The target is a cyclophilin-like domain-containing protein from Bacillaceae, and the sequence here may be just one domain of it. Its binding site combines a short helical stretch with neighboring strands and loops, and is rich in aromatic side chains.

Target sequence: MQDTRIKLEFNGHTVIVKMYDHPTSRDFIERLPLSLPFKDYANNEKISVLEEPLTVKDAPAGSKPSAGDLAYFSPWGNLALFYGDYDFSPGLILLGKMEEGGEHIKNMQDETIVRLEKMN

The starting binder, an antibody Fv: VH: QVQLVQSGAEVKKPGSSVKVSCKASGGTSARHDISWVRQAPGQGLEYLGWILVNINLAKYNEKFKGRVTITADKSTSTAYMELSSLRSEDTAVYYCARNDFTEDIFTALAYWGQGTMVTVSS VL: DVVMTQSPLSLPVTLGQPASISCRSSQSIVKADGSTMLYWFQQRPGQSPRRLIYKLSNRDSGVPDRFSGSGSGTDFTLKISRVEAEDVGVYYCMQAFGPMYTFGQGTKLEIK

The predicted pose of the binder on its target:
């Protein structure tokens, strides 16, 4: 349970994310596999709004993201793939950290479909 | 200060469509969303949906999905709500509103437009 | 969907007396850090809604201190300690726990 990893695949690239273990991350993992379009936001992150919100049970008030973070922003209900740092963000819940392939996030084109799925 | 200015009142026939605009000005946050809420005469507030203005990405209340289209023009900081196949029941004041992200906290629907009366009559 | 239920729907009040409006959510809207995602709006006759209270008990700028919000879990209350003539209007609670907001039915406050 503690060492859950997922992979993100797009444009022939693979990104490996080590997932944290808390209610929000577990809710997200249970929805996998997913294929989601991502768009750049503010030259700092790629986002995709989920059809159904994740639980925010036991979530912190907010988080300060760093490059390589996979997160969920509860006010908009979106996943975020950070390729830069940002200020403390109320409602931001860190889901996991990219261990491999995170350098490919910055140059992802808008509307790229990312396939997200569990690894064992 | 954030200000939301909406387009003027509209009188429409059943079966037609209407497009209401909401222009945002002021504020310092890079996070820019617009919500749409309507109120039929003598009735309560109904939430229609919302849009991320900077990337033109909208989400809809399931009740209104299929007839409502929300769009945005980032270059003018303007959101639009279009309602098609109008019926007399769509007679309402349509409001835009915006969340506040300018401090360490998120707070919902801090700023409201003046409202746009849409009257649907034959 | 989170359903917000207000009571009463009509509230006649004598000038200078207290008023109390209840709002109940169909599920918890409290985040783990204790923040309650409950909002109160006032709509005076002929005007747009105006936010009064954010996140349960925080008054917006310019809102008189006779307005207060409270509650826990799923039960919430807006209180006006001493009703004034300018308080006539409709009051709505709203949840913002998720990105799709829902309003209560509204409570019409009138001076009798």
């Amino acid at each position: 349970m503690q060492d859950t990893r997922i992979k993100l695949e797009f444009n022939g690239h693979t990104v490996i994310v080590k997932m944290y273990d808390h209610p929000t991350s577990r809710d997200f993992i249970e929805r996998l596999p997913l294929s989601l379009p991502f768009k750049d936001y503010a030259n700092n992150e790629k986002i995709s709004v989920l059809e159904e919100p994740l639980t925010v049970k036991d979530a912190p008030a907010g988080s300060k993201p760093s490059a390589g973070d996979l997160a969920y922003f509860s006010p908009w209900g979106n996943l975020a793939l950070f390729y830069g740092d940002y200020d403390f963000s109320p409602g931001l819940i860190l889901l996991g950290k990219m261990e491999e392939g995170g350098e490919h996030i910055k140059n992802m084109q808008d509307e790229t479909i990312v396939r997200l799925e569990k690894m064992n | 200060q954030v200000q939301l200015v909406q387009s003027g009142a509209e009188v429409k026939k059943p079966g037609s469509s209407v497009k209401v605009s909401c222009k945002a000005s002021g504020g310092t946050s890079a996070r820019h969303d617009i919500s749409w809420v309507r109120q039929a005469p003598g009735q309560g507030l109904e939430y229609l949906g919302w849009i991320l203005v900077n990337i033109n990405l909208a989400k809809y209340n399931e009740k209104f999905k299929g007839r409502v289209t929300i769009t945005a023009d980032k270059s003018t900081s303007t959101a639009y709500m279009e309602l098609s196949s109008l019926r007399s029941e769509d007679t309402a004041v349509y409001y835009c509103a915006r969340n506040d992200f300018t401090e360490d906290i998120f707070t919902a629907l801090a700023y409201w437009g003046q409202g746009t009366m849409v009257t649907v009559s034959s | 969907d989170v359903v917000m239920t207000q009571s009463p729907l009509s509230l006649p009040v004598t000038l200078g007396q207290p008023a109390s409006i209840s709002c109940r959510s169909s599920q918890s809207i409290v985040k783990a850090d204790g923040s309650t995602m409950l909002y109160w709006f006032q709509q005076r006759p002929g005007q747009s809604p105006r936010r009064l209270i954010y996140k349960l008990s925080n008054r917006d700028s310019g809102v008189p201190d006779r307005f207060s919000g409270s509650g826990s879990g799923t039960d919430f209350t807006l209180k006006i300690s001493r009703v004034e003539a300018e308080d006539v209007g409709v009051y709505y609670c709203m949840q913002a726990f998720g990105p799709m907001y829902t309003f209560g039915q509204g409570t019409k406050l009138e001076i009798k």

Binder residues are marked HC for the heavy chain or LC for the light chain, and numbered sequentially along each. All structures and binding effects come from computation, not experiment. Each round modifies the best design so far, called the template.

## Round 1: HC Ile55

What does HC I55Q do in CDR-H2? Predicted affinity falls sharply. The isoleucine rests against target Lys39, Tyr41 and Ile47, with a backbone hydrogen bond to Lys39. Polar glutamine may fit this largely hydrophobic patch poorly, though the variant yields no reliable structure to inspect.

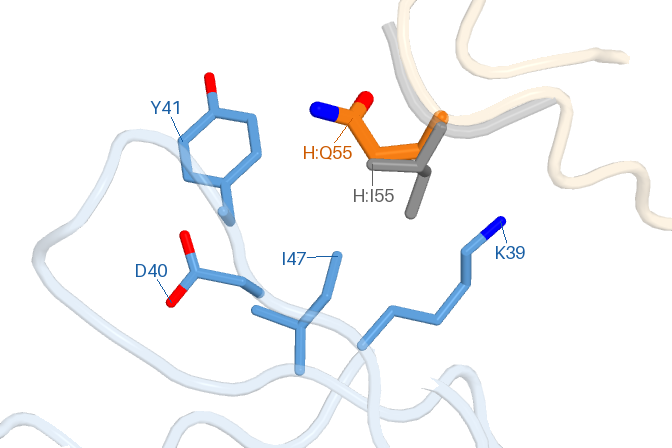
HC I55Q, with the old side chain gray, the new one orange, and target Lys39, Asp40, Tyr41 and Ile47 blue. The close-ups each come from a single predicted structure, whose polar contacts are dashed; the text counts only contacts that most of the models share.

## Round 2: HC Arg31

How does HC R31I fare in CDR-H1? It is predicted to be strongly deleterious. Arginine lies against target Phe73 and Trp76 while hydrogen bonding to Ser89. The variant cannot be placed with confidence, plausibly because isoleucine lacks both that reach and the polar tip.

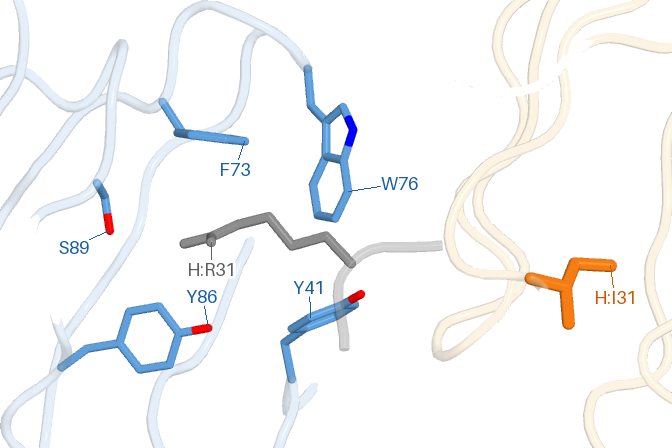
HC R31I, overlaid on the template's pose near target Phe73, Trp76 and Ser89.

## Round 3: HC Leu52

What happens with the smaller side chain of HC L52V? The replacement is predicted to be neutral, so leucine stays. Valine keeps this CDR-H2 position's contact with target Trp76 and adds Tyr41. Meanwhile, LC Lys31 loses its hydrogen bond to target Ser74 and LC Pro99 leaves Trp76, perhaps offsetting the gain.

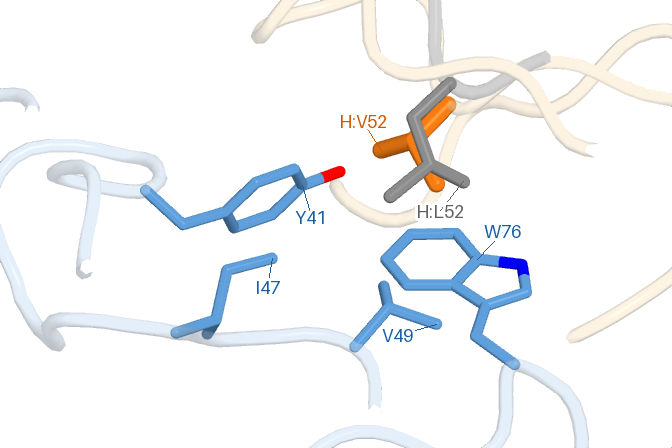
HC L52V among target Tyr41, Ile47, Val49 and Trp76.

## Round 4: HC Ile105

Does HC I105M make a difference in CDR-H3? Predicted binding is about the same, and the template stands. Both side chains only graze target Pro90, so exchanging one hydrophobic residue for another probably alters little.

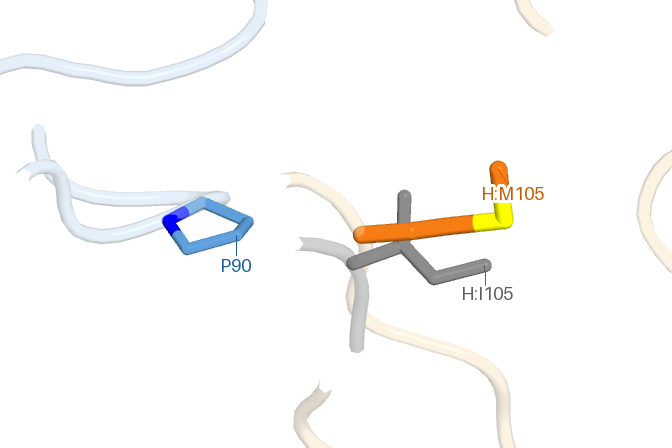
HC I105M beside target Pro90.

## Round 5: HC Ile55 again

What about HC I55L, which swaps isoleucine for its isomer? It underperforms badly in silico, with no dependable bound arrangement. Leucine is similarly hydrophobic but branches farther from the backbone. Taken with glutamine's result, this suggests that the patch formed by target Lys39, Tyr41 and Ile47 selects for shape.

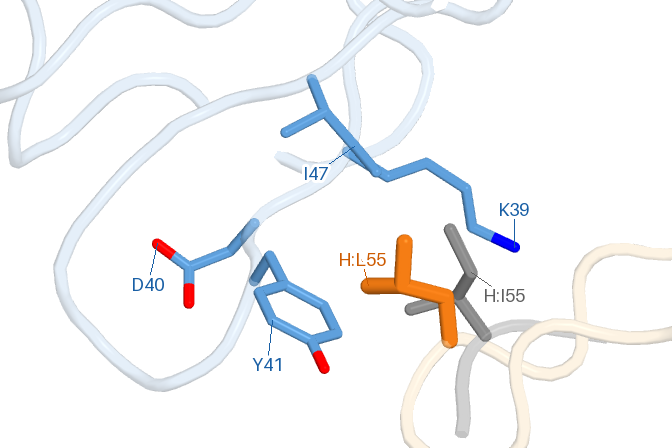
HC I55L near target Lys39, Tyr41 and Ile47.

## Round 6: HC Asp100

What does reversing a CDR-H3 charge with HC D100R do? Predicted affinity hardly moves, and aspartate is retained. Neither residue touches the target consistently, which may explain the indifference. Elsewhere, LC Ala32 loses contact with target Ala59.

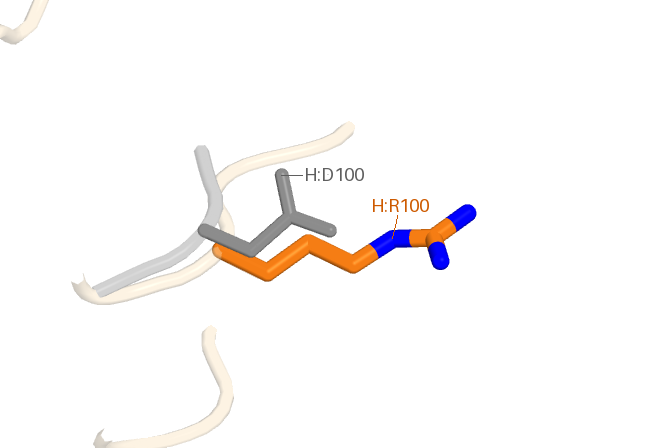
HC D100R, with no target residue close enough to draw.

## Round 7: HC Ala30

How does CDR-H1 respond to HC A30Y? Predicted binding is far stronger, making this the new template. Alanine offers only a backbone hydrogen bond to target Tyr41. Tyrosine keeps it, settles against target Tyr41, Ala42, Asn44, Glu45 and Tyr86, and hydrogen bonds to Asn44 and Glu45.

A ring tipped with a hydroxyl seems well suited to this mixed aromatic and polar surface. It apparently outweighs the loss of HC Ile55's packing against target Lys39 and of light chain contacts with Ser74 and Ala59.

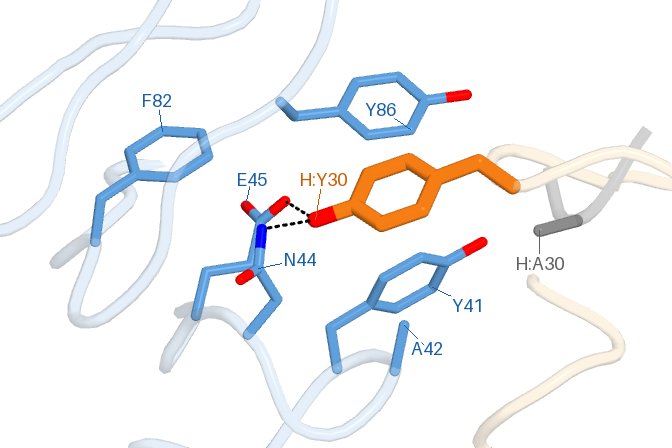
HC A30Y among target Tyr41, Ala42, Asn44, Glu45 and Tyr86.

## Round 8: HC His32 and Leu52

What comes of HC H32F + HC L52Y? The pair is much less likely to bind, by the model. Histidine's backbone hydrogen bond to target Tyr41 disappears, and phenylalanine merely brushes Tyr41 and Trp76. The new tyrosine contacts Trp76 as leucine does. The lost bond or the added bulk could be responsible, but neither replacement is tested alone.

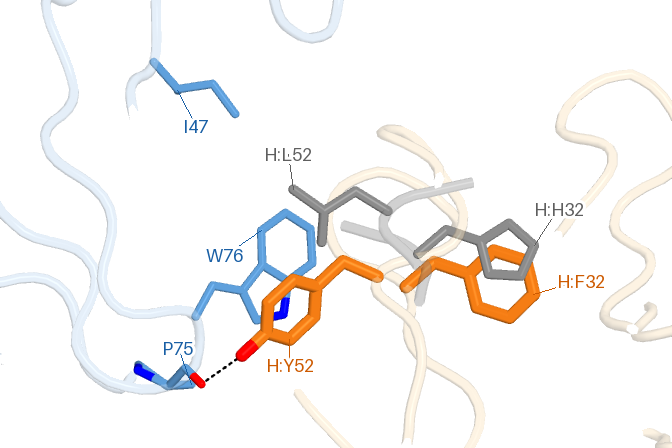
HC H32F + HC L52Y near target Ile47, Pro75 and Trp76.

## Round 9: HC Asp33

What is the effect of HC D33L in CDR-H1? Predicted binding is far weaker. Aspartate both touches and hydrogen bonds to target Trp76, whereas leucine's side chain cannot accept a hydrogen bond. That is a likely cause, although no trustworthy pose emerges to confirm it.

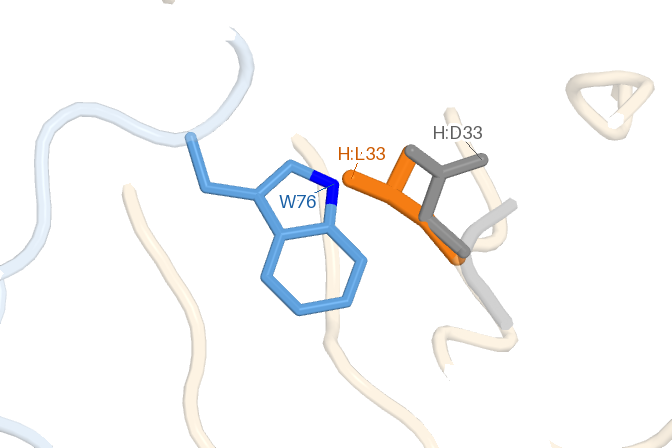
HC D33L beside target Trp76.

## Round 10: HC Ile105 again

How does introducing a charge with HC I105D play out? Predicted affinity rises, and the replacement joins the template. Aspartate only skims target Pro90, just like isoleucine, so its own contacts do not explain the gain.

The effect may be indirect: HC Ile55 regains its packing against target Lys39, and LC Lys31 its hydrogen bond to Ser74. However, HC Glu103 now sits near the like charge of target Asp87, and LC Ala32 parts from target Lys57.

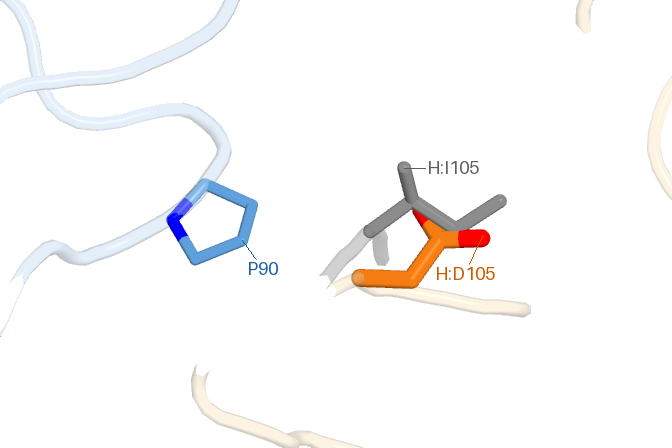
HC I105D beside target Pro90.

## Round 11: LC Pro99

Does LC P99L matter in CDR-L3? It performs about the same in silico and is not kept. Proline touches target Pro53 and Trp76, while leucine touches Trp76 and Gly77, seemingly an even trade. Hydrogen bonds are exchanged too, as HC Asn54 gains one to target Tyr41 and LC Lys31 loses its bond to Ser74.

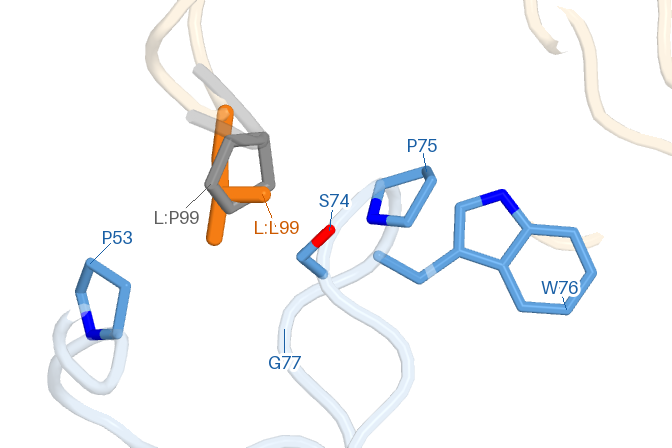
LC P99L near target Pro53, Trp76 and Gly77.

## Round 12: HC Tyr30

What if HC Y30S keeps a hydroxyl but removes the ring? Predicted affinity falls steeply, so tyrosine stays. Serine retains the backbone bond to target Tyr41 and hydrogen bonds to Tyr86, but gives up the broad packing and the bonds to Asn44 and Glu45. The ring probably supplies both surface and reach.

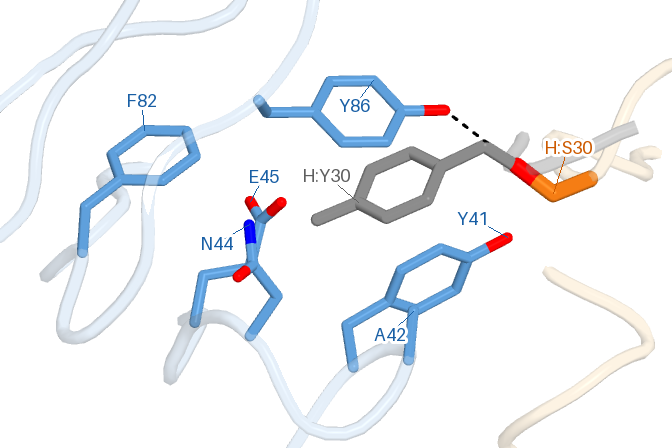
HC Y30S among target Tyr41, Asn44, Glu45 and Tyr86.

## Round 13: LC Lys31 and Ala32

How does LC K31G + LC A32Y affect CDR-L1? The pair is predicted to be beneficial, and both enter the template. Glycine forfeits lysine's hydrogen bond to target Ser74 and scarcely reaches Val56. Tyrosine trades alanine's contact with target Asp58 for Ala61, Pro90 and Gly91.

Those small loop residues may offer the ring a flat resting place, while glycine may let CDR-L1 adjust. Since the replacements arrive together, neither can take sole credit. HC Asn54 also gains a hydrogen bond to target Tyr41.

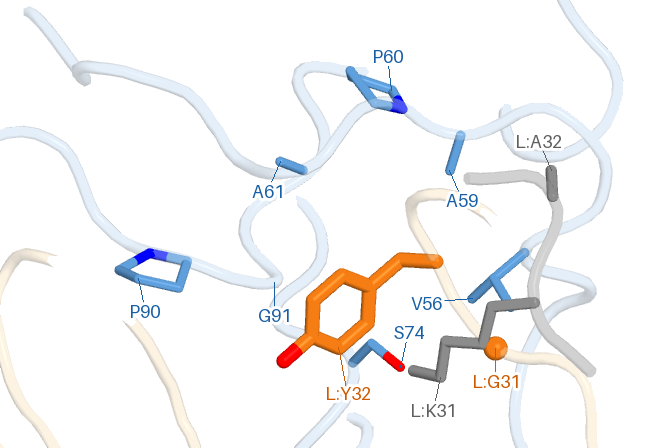
LC K31G + LC A32Y, with the old binder overlaid on the new pose near target Val56, Ala61, Ser74, Pro90 and Gly91.

## Round 14: HC Tyr30 again

How does HC Y30S behave in the updated template? It again underperforms heavily in silico. Tyrosine's network gives way to glancing contacts with target Tyr41 and Tyr86. HC His32 and HC Asn54 also lose their hydrogen bonds to Tyr41, suggesting that the ring helps steady its neighbors.

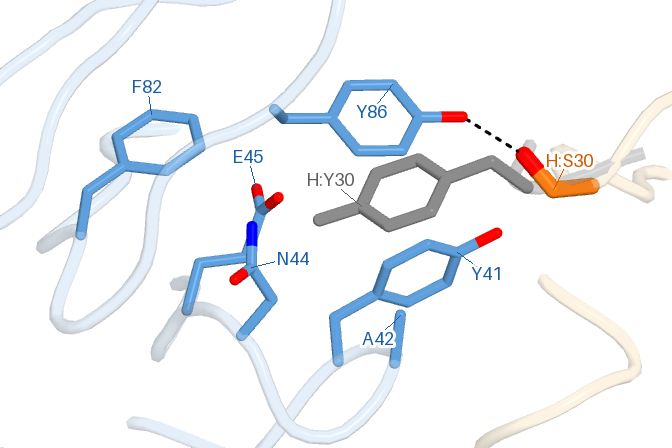
HC Y30S near target Tyr41, Asn44, Glu45 and Tyr86.

## What the target wants

The best design carries HC A30Y + HC I105D + LC K31G + LC A32Y. Its predicted binding is far stronger than that of the starting Fv, and its interface is modelled with confidence.

Its sequence: VH: QVQLVQSGAEVKKPGSSVKVSCKASGGTSYRHDISWVRQAPGQGLEYLGWILVNINLAKYNEKFKGRVTITADKSTSTAYMELSSLRSEDTAVYYCARNDFTEDDFTALAYWGQGTMVTVSS VL: DVVMTQSPLSLPVTLGQPASISCRSSQSIVGYDGSTMLYWFQQRPGQSPRRLIYKLSNRDSGVPDRFSGSGSGTDFTLKISRVEAEDVGVYYCMQAFGPMYTFGQGTKLEIK

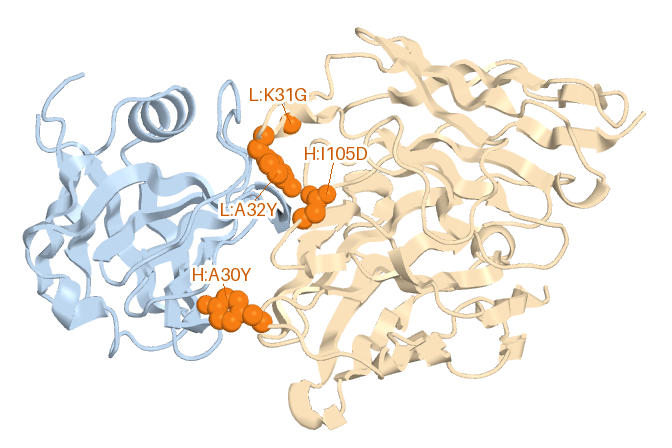
The whole complex, with the target pale blue, the binder pale orange, and side chains that differ from the start as orange spheres.

The predictions favor a binder built around target Tyr41 and Trp76. Near Tyr41, they prefer tyrosine at HC 30 for its ring and hydroxyl, and the particular shape of isoleucine at HC 55. Around Trp76, they favor a long arginine at HC 31, a hydrogen-bonding aspartate at HC 33, and leucine or valine at HC 52. Toward target Pro90, they prefer aspartate at HC 105 and the pairing of LC Gly31 with LC Tyr32.

HC 100 and LC 99 tolerate the replacements tried. By the model, the things to avoid are small residues at HC 30, glutamine or leucine at HC 55, aliphatic residues at HC 31 or HC 33, and HC Phe32 combined with HC Tyr52.